How does a small protein grip a surface that mixes positive charges, negative charges and oily side chains? That is the problem at this site on a SAM-dependent methyltransferase from Methanobrevibacter, where lysines and acidic residues lie among hydrophobic groups on helices, strands and loops. Our binder is a nanobody. All structures and binding outcomes here are computational estimates, and none has been measured.

Target sequence: MNNKSFWNRYASVYDKIIGNKINNNEMFNFILKYTGKDDRLIEAACGTGAFTCLLSPNLGEIIAFDYSEEMVKKAKNKTKNLNNVEVSVGDLNNINYEDNYFDVALAANVLHLLDKPETAISELTRVVKDNGILILPTYVKGNTFQRLMLKTLKLFIFESNEWSKNEYLCFLKNHDLEILDYDVFNAGQPLCVAIIKNSK

Starting nanobody: QVQLQESGGGSVQAGGSLRLSCVASGSITSIAFMDWYRQAPGKQRELVAGIFYGGVALYGDFVKGRFTISRDNAKNTVYLQMDSLKPEDTAVYYCAALQRIGGRGSRRYWGHGTQVTVSS

Predicted structure:
Amino acid sequence: MNNKSFWNRYASVYDKIIGNKINNNEMFNFILKYTGKDDRLIEAACGTGAFTCLLSPNLGEIIAFDYSEEMVKKAKNKTKNLNNVEVSVGDLNNINYEDNYFDVALAANVLHLLDKPETAISELTRVVKDNGILILPTYVKGNTFQRLMLKTLKLFIFESNEWSKNEYLCFLKNHDLEILDYDVFNAGQPLCVAIIKNSK
Amino acid sequence: QVQLQESGGGSVQAGGSLRLSCVASGSITSIAFMDWYRQAPGKQRELVAGIFYGGVALYGDFVKGRFTISRDNAKNTVYLQMDSLKPEDTAVYYCAALQRIGGRGSRRYWGHGTQVTVSS
Repeated sequence: MNNKSFWNRYASVYDKIIGNKINNNEMFNFILKYTGKDDRLIEAACGTGAFTCLLSPNLGEIIAFDYSEEMVKKAKNKTKNLNNVEVSVGDLNNINYEDNYFDVALAANVLHLLDKPETAISELTRVVKDNGILILPTYVKGNTFQRLMLKTLKLFIFESNEWSKNEYLCFLKNHDLEILDYDVFNAGQPLCVAIIKNSK
Repeated sequence: QVQLQESGGGSVQAGGSLRLSCVASGSITSIAFMDWYRQAPGKQRELVAGIFYGGVALYGDFVKGRFTISRDNAKNTVYLQMDSLKPEDTAVYYCAALQRIGGRGSRRYWGHGTQVTVSS
């Protein structure tokens, strides 16, 4: 997230364009191969809670956070009837939990926005148990129309990366992340979901 | 268990080509991803190229179209075709494989490496 006030201002539009399109049964089933019903999951950059709502029925607990107060407000409202979900304002570069507290981390569509993704990766790997899982979905280059839509949205935030699938997976490998599996799903745009084995 | 054996390294003049091979043997079911790393003296190991079982390839940024990874699943072998070699490509090249063991289980294997030397 390059501009907190941009995301605070456009949270509702984001939810309509991106959030509603991640409800994909194939993607859900893919993710569930790597989660367990008693898992404690941390969700970094949860946005308006689309993944949160999708996953909560199949997990023990979700602790979700976003840097944007407006995103958190919408996520709290969307998750208000889920008794295993907590949503708060937080910072991916400084996760206020002890080492090895979580079974799984989810961080969707965030790493490509960070100036120093190394800090965020270090925090995610720190709080997740050895042999735990990181789930790292990100939108990757689609067709020309999809790319034009992304550039339009980015006109209000400063320069950010627009990755091909190859560039994204290589980025993960170059940060010493062990890719256990991946697949690409149609979520309005191609969404590459990488499953990372957390080895410490 | 899985054993990885690299071959095809050696010395070549700048602008030349080499083809590396890595053969996987042993309990080779469920190998999802095989890749090549390199490590030059005094440098950190870096990804050169990787290939998923289904044929999707990844390349490190420095490759810039000069190298091509391919996989022969029947022989459990990956190849790295290295063209337009430069002196900075001089390194030990290591084959690696990731085996899925079901659910969250995985195991990573490394070869012993093969030396590639590119002279000016």

Numbering runs sequentially along each chain, without an antibody scheme. Each round edits the best nanobody so far, called the reference, and is compared with it.

## Round 1: S106Y

The binder's Ser106, in CDR3, hydrogen-bonds to the target's Glu178 and Lys197. Replacing it with tyrosine is predicted to be deleterious. No reliable binding pose emerges, perhaps because tyrosine holds its hydroxyl too far out to bridge the same partners. The starting design remains the reference.

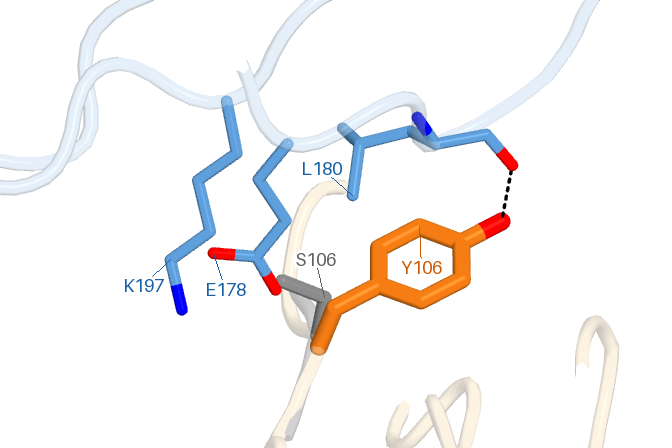
S106Y beside target Glu178, Leu180 and Lys197, with the old side chain gray, the new one orange and target residues blue. Each close-up shows one of several predicted models, with close polar atoms joined by dashes; some don't hold up in repeat predictions, and the text doesn't count them.

## Round 2: D35Y/A57I

Asp35 in CDR1 forms a salt bridge with the target's Lys173, while Ala57 in CDR2 only grazes target Asn166. The double variant is expected to be a weaker binder and is set aside. Its placement is uncertain. Losing the charge pair is a plausible cause, but the two edits cannot be separated here.

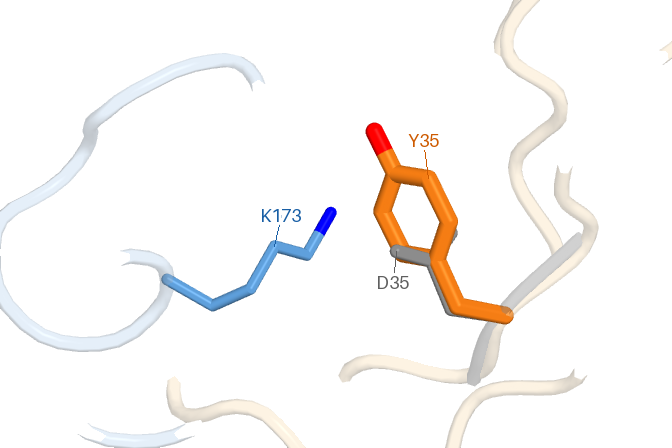
D35Y near target Lys173, with the variant laid onto the earlier design's pose.

## Round 3: T29S/V56D

Thr29 in CDR1 has no lasting contact with the target, and Val56 in CDR2 just brushes the target's Lys165 and Tyr182. Together the edits are predicted to be beneficial, and both enter the reference.

Ser29 still makes no steady contact. Asp56, however, forms a salt bridge with Lys165 and both hydrogen-bonds to and packs against Tyr182. The binder's Arg108 also gains a salt bridge with target Glu178. A carboxylate suits a lysine and a tyrosine hydroxyl, making V56D the likelier contributor, though it is not tested alone.

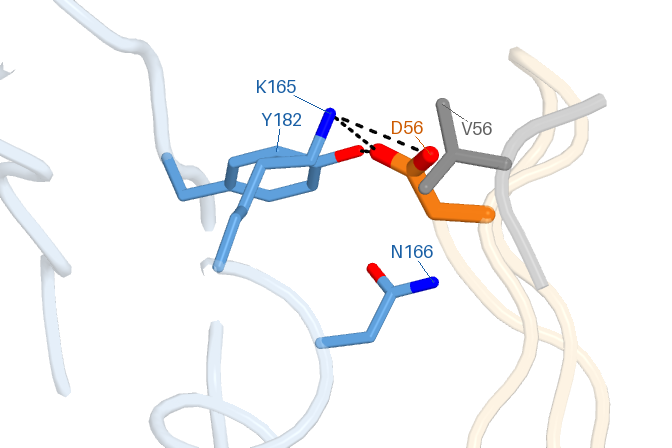
V56D among target Lys165, Asn166 and Tyr182.

## Round 4: G103I

Gly103 in CDR3 makes only glancing contact with the target's Tyr34 and Leu180. An isoleucine here is predicted to be neutral, so the glycine stays.

Ile103 packs against target Lys33 and Tyr34. Elsewhere, hydrogen bonds trade places: the binder's Arg100 swaps the Leu180 backbone for Tyr34, Ser106 gains a backbone bond to target Lys197, and Tyr37 loses its bond to target Lys173. Binder Leu58 also leaves target Cys170. The gains and losses appear to cancel.

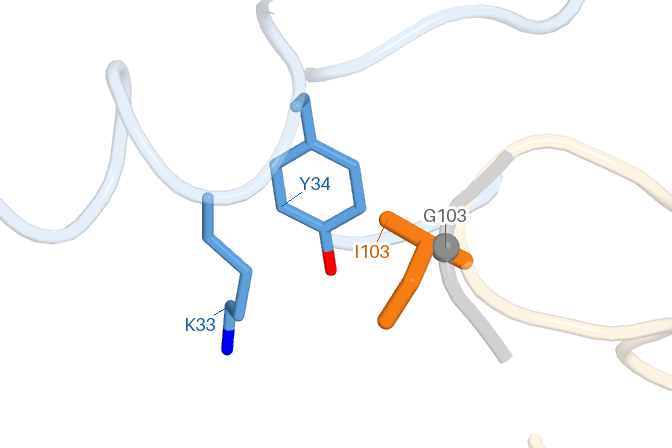
G103I next to target Lys33 and Tyr34.

## Round 5: F33L/R108D

Phe33 in CDR1 packs against the target's Lys173. Arg108 in CDR3 sits near that same positive charge while pairing with target Glu178. With both edited, the nanobody is expected to be a weaker binder, and the reference stands.

Leu33 hardly reaches Lys173, and Asp108 puts a negative charge beside Glu178. Reversing the charge seems to exchange one repulsion for another while giving up a salt bridge.

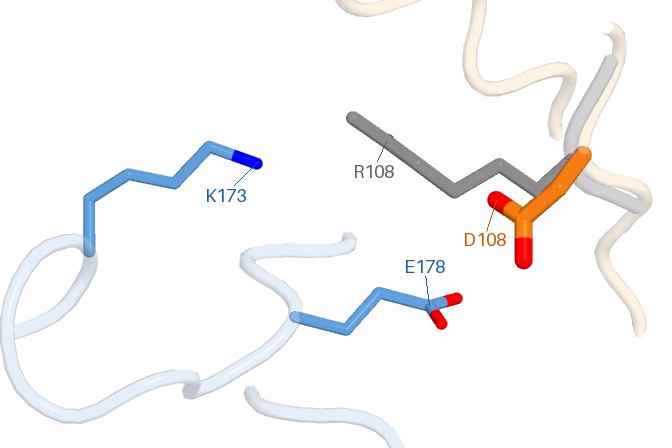
R108D with target Lys173 and Glu178.

## Round 6: L98F/G105T

In CDR3, Leu98 rests against the target's Glu178, and Gly105 lightly touches target Leu180 and Lys197. This pair is predicted to be strongly deleterious and is dropped. No dependable pose is found. Both edits add bulk and could crowd the loop, but there are no contacts to confirm it.

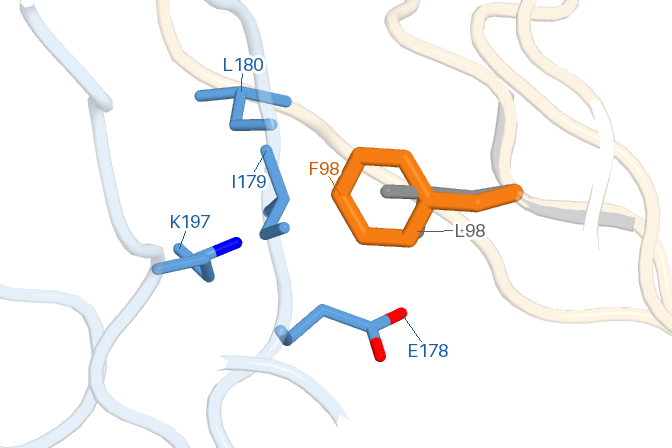
L98F laid onto the earlier design's pose, near target Glu178, Ile179, Leu180 and Lys197.

## Round 7: L58I/R108N

Leu58 in CDR2 lies against the target's Asn166, Leu169 and Cys170, and Arg108 still sits between target Lys173 and Glu178. The variant is expected to be a stronger binder and becomes the reference.

Ile58 keeps those helix contacts and adds Lys173. Asn108 hydrogen-bonds to Glu178 without bringing a charge near Lys173. The binder's Ser106 gains a backbone bond to target Lys197, while Tyr37 loses its bond to Lys173. A neutral amide plausibly suits a spot between opposite charges, although the extra packing may matter as much.

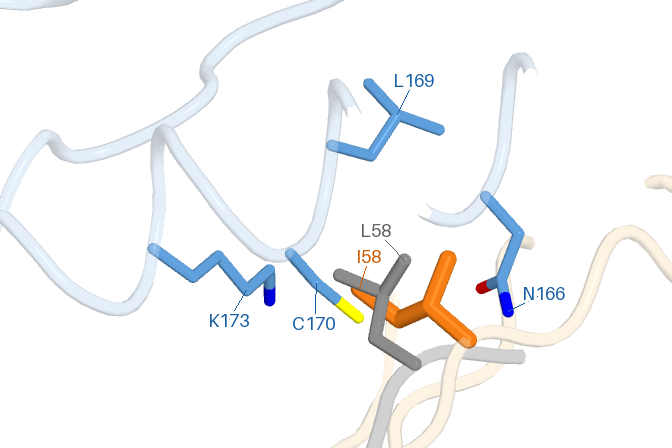
L58I against target Asn166, Leu169, Cys170 and Lys173.

## Round 8: I58P/S106I

The binder's Ile58 covers the target helix from Asn166 to Lys173, and Ser106 bonds to target Glu178 and Lys197. Editing both is predicted to be severely deleterious, so neither edit is kept. The complex has no convincing pose. Proline may distort the CDR2 backbone, and isoleucine lacks serine's hydroxyl; either could be responsible.

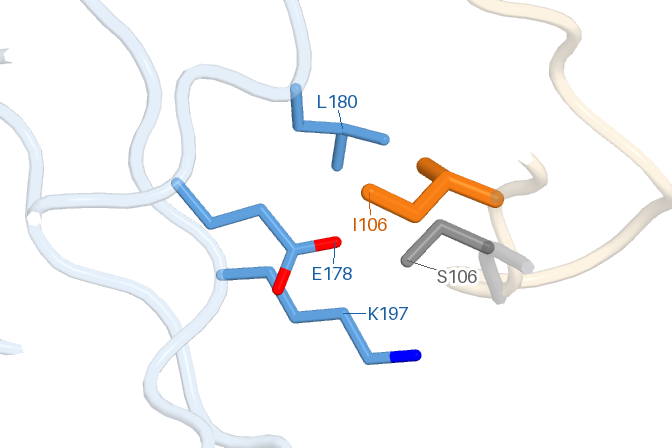
S106I near target Glu178, Leu180 and Lys197.

## Round 9: F33L

The binder's Phe33, which packs against target Lys173, is now edited alone. Leucine is predicted to be beneficial and is carried forward.

Leu33 packs against the lysine, and binder Tyr37 recovers its hydrogen bond to it, though Ile58 loses touch with target Asn166. The smaller side chain may give Lys173 room to settle among its partners. This also points to R108D as the trouble in round 5, although the surrounding sequence has since changed.

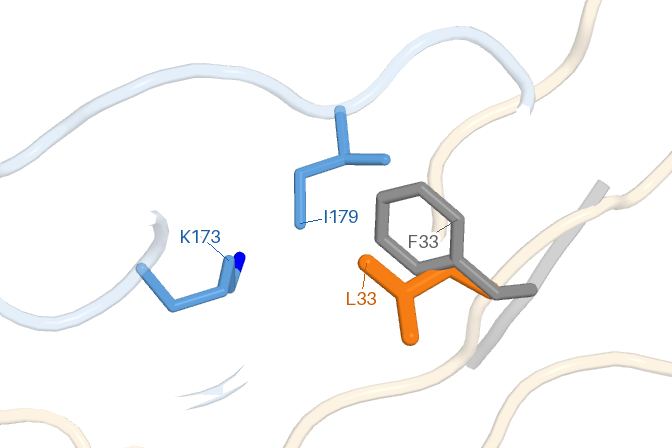
F33L beside target Lys173 and Ile179.

## Round 10: L98F/R100K

Leu98 contacts the target's Glu178. Arg100, also in CDR3, forms a salt bridge with target Asp181, hydrogen-bonds to the Leu180 backbone and packs against both. The result is expected to be a much weaker binder and is discarded.

Its pose is unresolved. Lysine keeps the charge but lacks arginine's broad hydrogen-bonding group. Yet L98F also features in round 6, so the ring is an equally reasonable suspect.

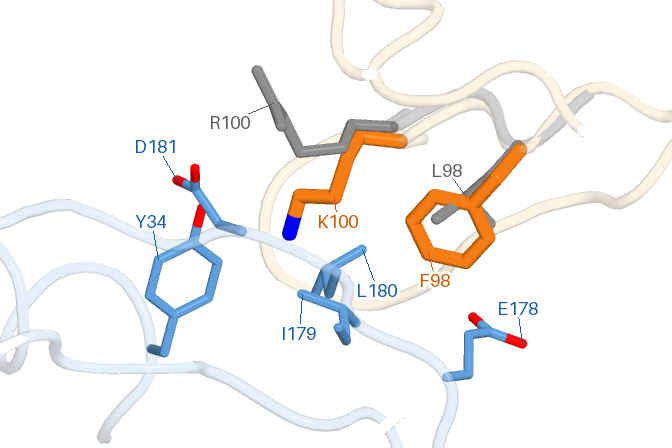
R100K and L98F laid onto the earlier design's pose, with target Tyr34, Glu178, Ile179, Leu180 and Asp181.

## Round 11: D35Y

The binder's Asp35, salt-bridged to target Lys173, becomes tyrosine with no accompanying edit. The change is predicted to be strongly deleterious, and aspartate stays. Tyr35 packs against the lysine but cannot balance its charge. With other binder side chains enclosing Lys173, a negative partner is probably worth far more than extra packing.

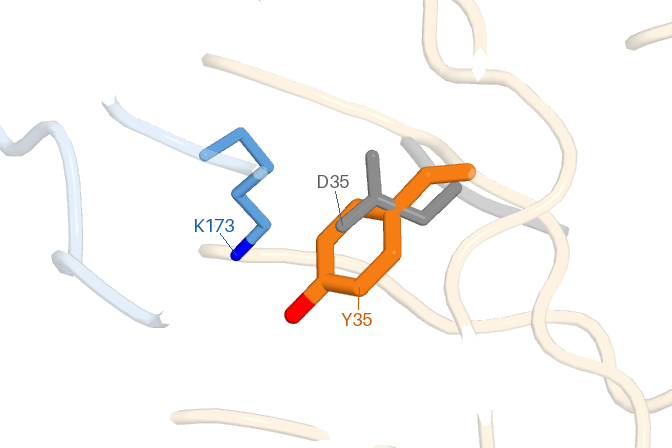
D35Y next to target Lys173.

## Round 12: F52L/R104G

Phe52 in CDR2 packs against the target's Leu169, Ile179 and Tyr182. Arg104 in CDR3 pairs with target Asp39, bonds to the Tyr34 backbone and leans on Ile133. A far weaker binder is expected from these edits, leaving the reference unchanged. No trustworthy pose remains, plausibly because two separate anchors are trimmed at once.

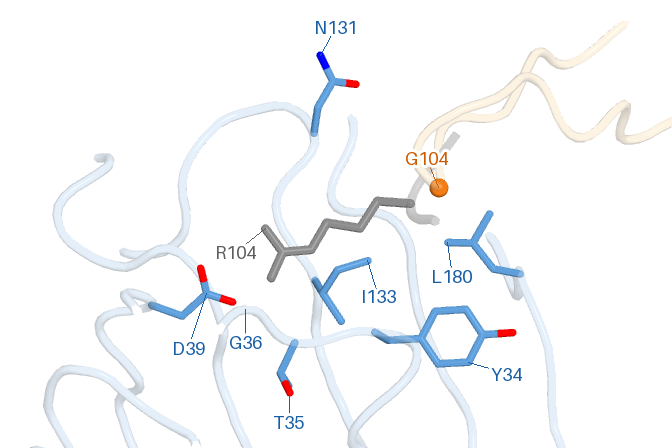
R104G among target Tyr34, Thr35, Gly36, Asp39, Asn131, Ile133 and Leu180.

## Round 13: D56T/N108R

The binder's Asp56 engages target Lys165 and Tyr182, and Asn108 hydrogen-bonds to target Glu178. The combination is predicted to be highly deleterious and is not adopted.

Thr56 keeps the hydrogen bond to Tyr182 but loses the packing and the Lys165 salt bridge. Arg108 pairs with Glu178 and again brings positive charge near target Lys173, while binder Phe52 slips off target Leu169. The regained salt bridge apparently cannot pay for all this.

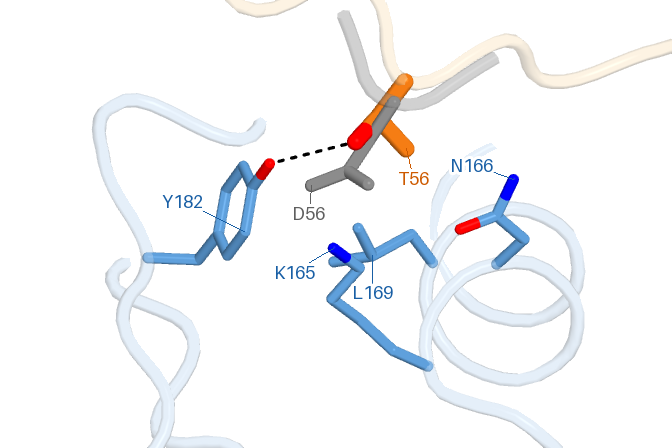
D56T with target Lys165, Asn166, Leu169 and Tyr182.

## Round 14: D35S/S106A

The binder's Asp35 pairs with target Lys173, and Ser106 links target Glu178 and Lys197. Shrinking both is expected to give a much weaker binder, so the reference holds. The variant cannot be placed with confidence. Neither edit adds bulk, which suggests that the missing carboxylate, the missing hydroxyl or both are the cause.

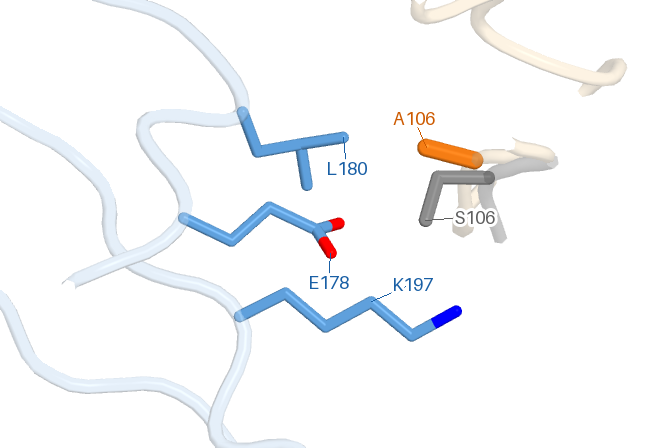
S106A laid onto the earlier design's pose, near target Glu178, Leu180 and Lys197.

## Round 15: F52M/I58V

In CDR2, Phe52 covers the target's Leu169, Ile179 and Tyr182, while Ile58 meets target Leu169, Cys170 and Lys173. These edits are predicted to be strongly deleterious and are left behind. No credible pose is obtained. Both replacements are still hydrophobic, so this patch probably depends on shape as well as oiliness.

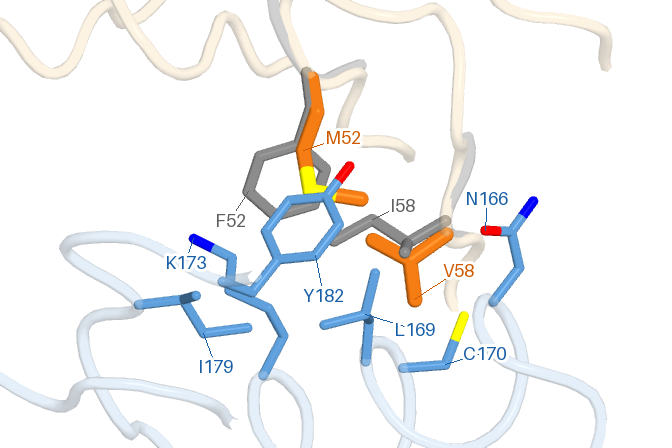
F52M and I58V laid onto the earlier design's pose, with target Asn166, Leu169, Cys170, Lys173, Ile179 and Tyr182.

## Round 16: G103E/R104F

The binder's Gly103 skims target Tyr34 and Leu180, and Arg104 reaches target Asp39, Ile133 and the Tyr34 backbone. The edited nanobody is expected to be a far weaker binder and is passed over. Its binding mode is unclear. Phenylalanine cannot form arginine's salt bridge, and the new glutamate may be repelled by nearby acidic residues on the target.

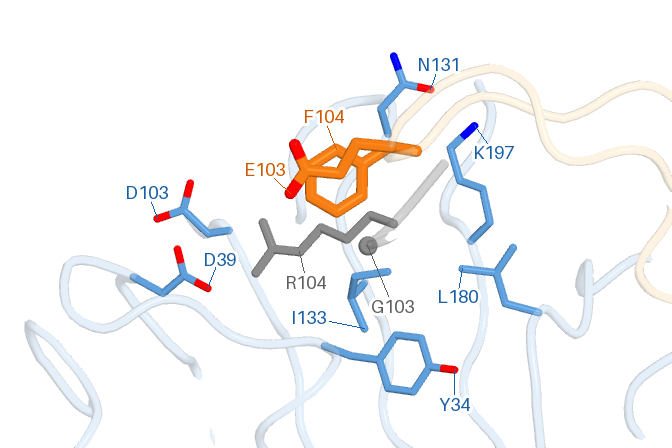
R104F and G103E among target Tyr34, Asp39, Asp103, Asn131, Ile133, Leu180 and Lys197.

## Round 17: F52W/S106G

The binder's Phe52 sits on target Leu169, Ile179 and Tyr182, and Ser106 bonds to target Glu178 and Lys197. The pair is predicted to be severely deleterious and is not retained.

Trp52 packs against target Asp181 and Tyr182 and hydrogen-bonds to the latter, but leaves Leu169 and Ile179. Gly106 offers only a backbone bond to Lys197. Neighbors shift too: binder Leu98 moves from Glu178 to Leu180, and Asp56 stops packing against Tyr182. The larger ring may fit the hydrophobic patch poorly, though the lost hydroxyl could also be responsible.

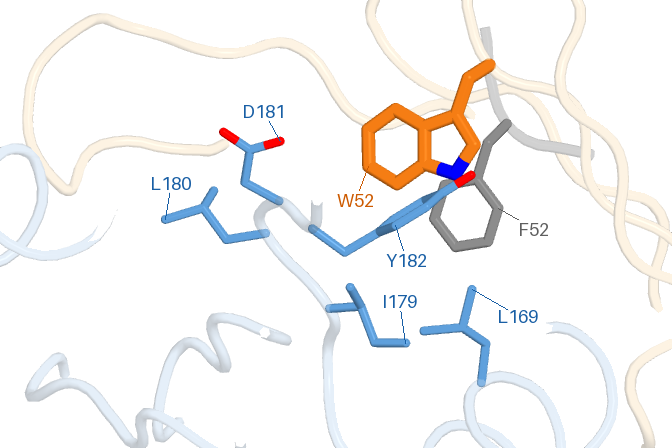
F52W near target Leu169, Ile179, Leu180, Asp181 and Tyr182.

## What the predictions favor

The best design is the reference from round 9, carrying T29S/F33L/V56D/L58I/R108N. It has a confidently modelled interface and is expected to be a much stronger binder than the starting nanobody.

Final nanobody: QVQLQESGGGSVQAGGSLRLSCVASGSISSIALMDWYRQAPGKQRELVAGIFYGGDAIYGDFVKGRFTISRDNAKNTVYLQMDSLKPEDTAVYYCAALQRIGGRGSRNYWGHGTQVTVSS

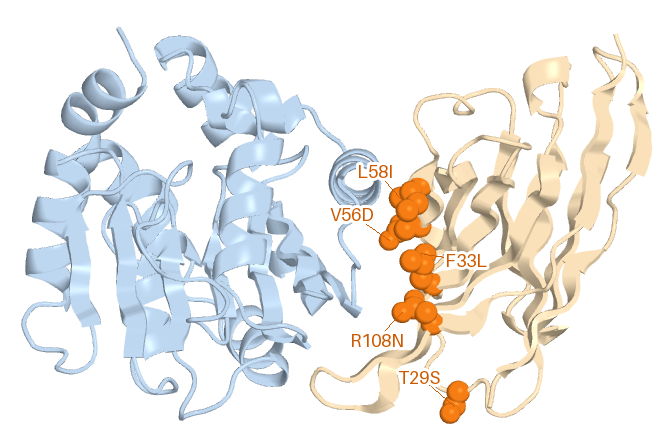
The final complex, with the target pale blue, the binder pale orange and side chains that differ from the start as orange spheres.

The predictions favor surrounding the target's Lys173 with a carboxylate at binder position 35, a hydrogen bond from Tyr37, and aliphatic packing from Leu33, Leu47 and Ile58. Nearby, binder Phe52 fits the patch of Leu169, Ile179 and Tyr182, and Asp56 complements Lys165 and Tyr182.

In CDR3, the favored design keeps Arg100 and Arg104 opposite the target's Asp181 and Asp39, with Leu98 against Glu178. Where opposite target charges lie close together, it uses neutral polar groups: Ser106 between Glu178 and Lys197, and Asn108 between Glu178 and Lys173.

The clearest things to avoid are tyrosines at binder positions 35 and 106, each tested alone. Paired edits also caution against a charge at 108, a ring at 98, replacing Phe52 or either anchoring arginine, and removing the acid at 56. Overall, the models favor matching each charge and fitting each patch closely over adding bulk.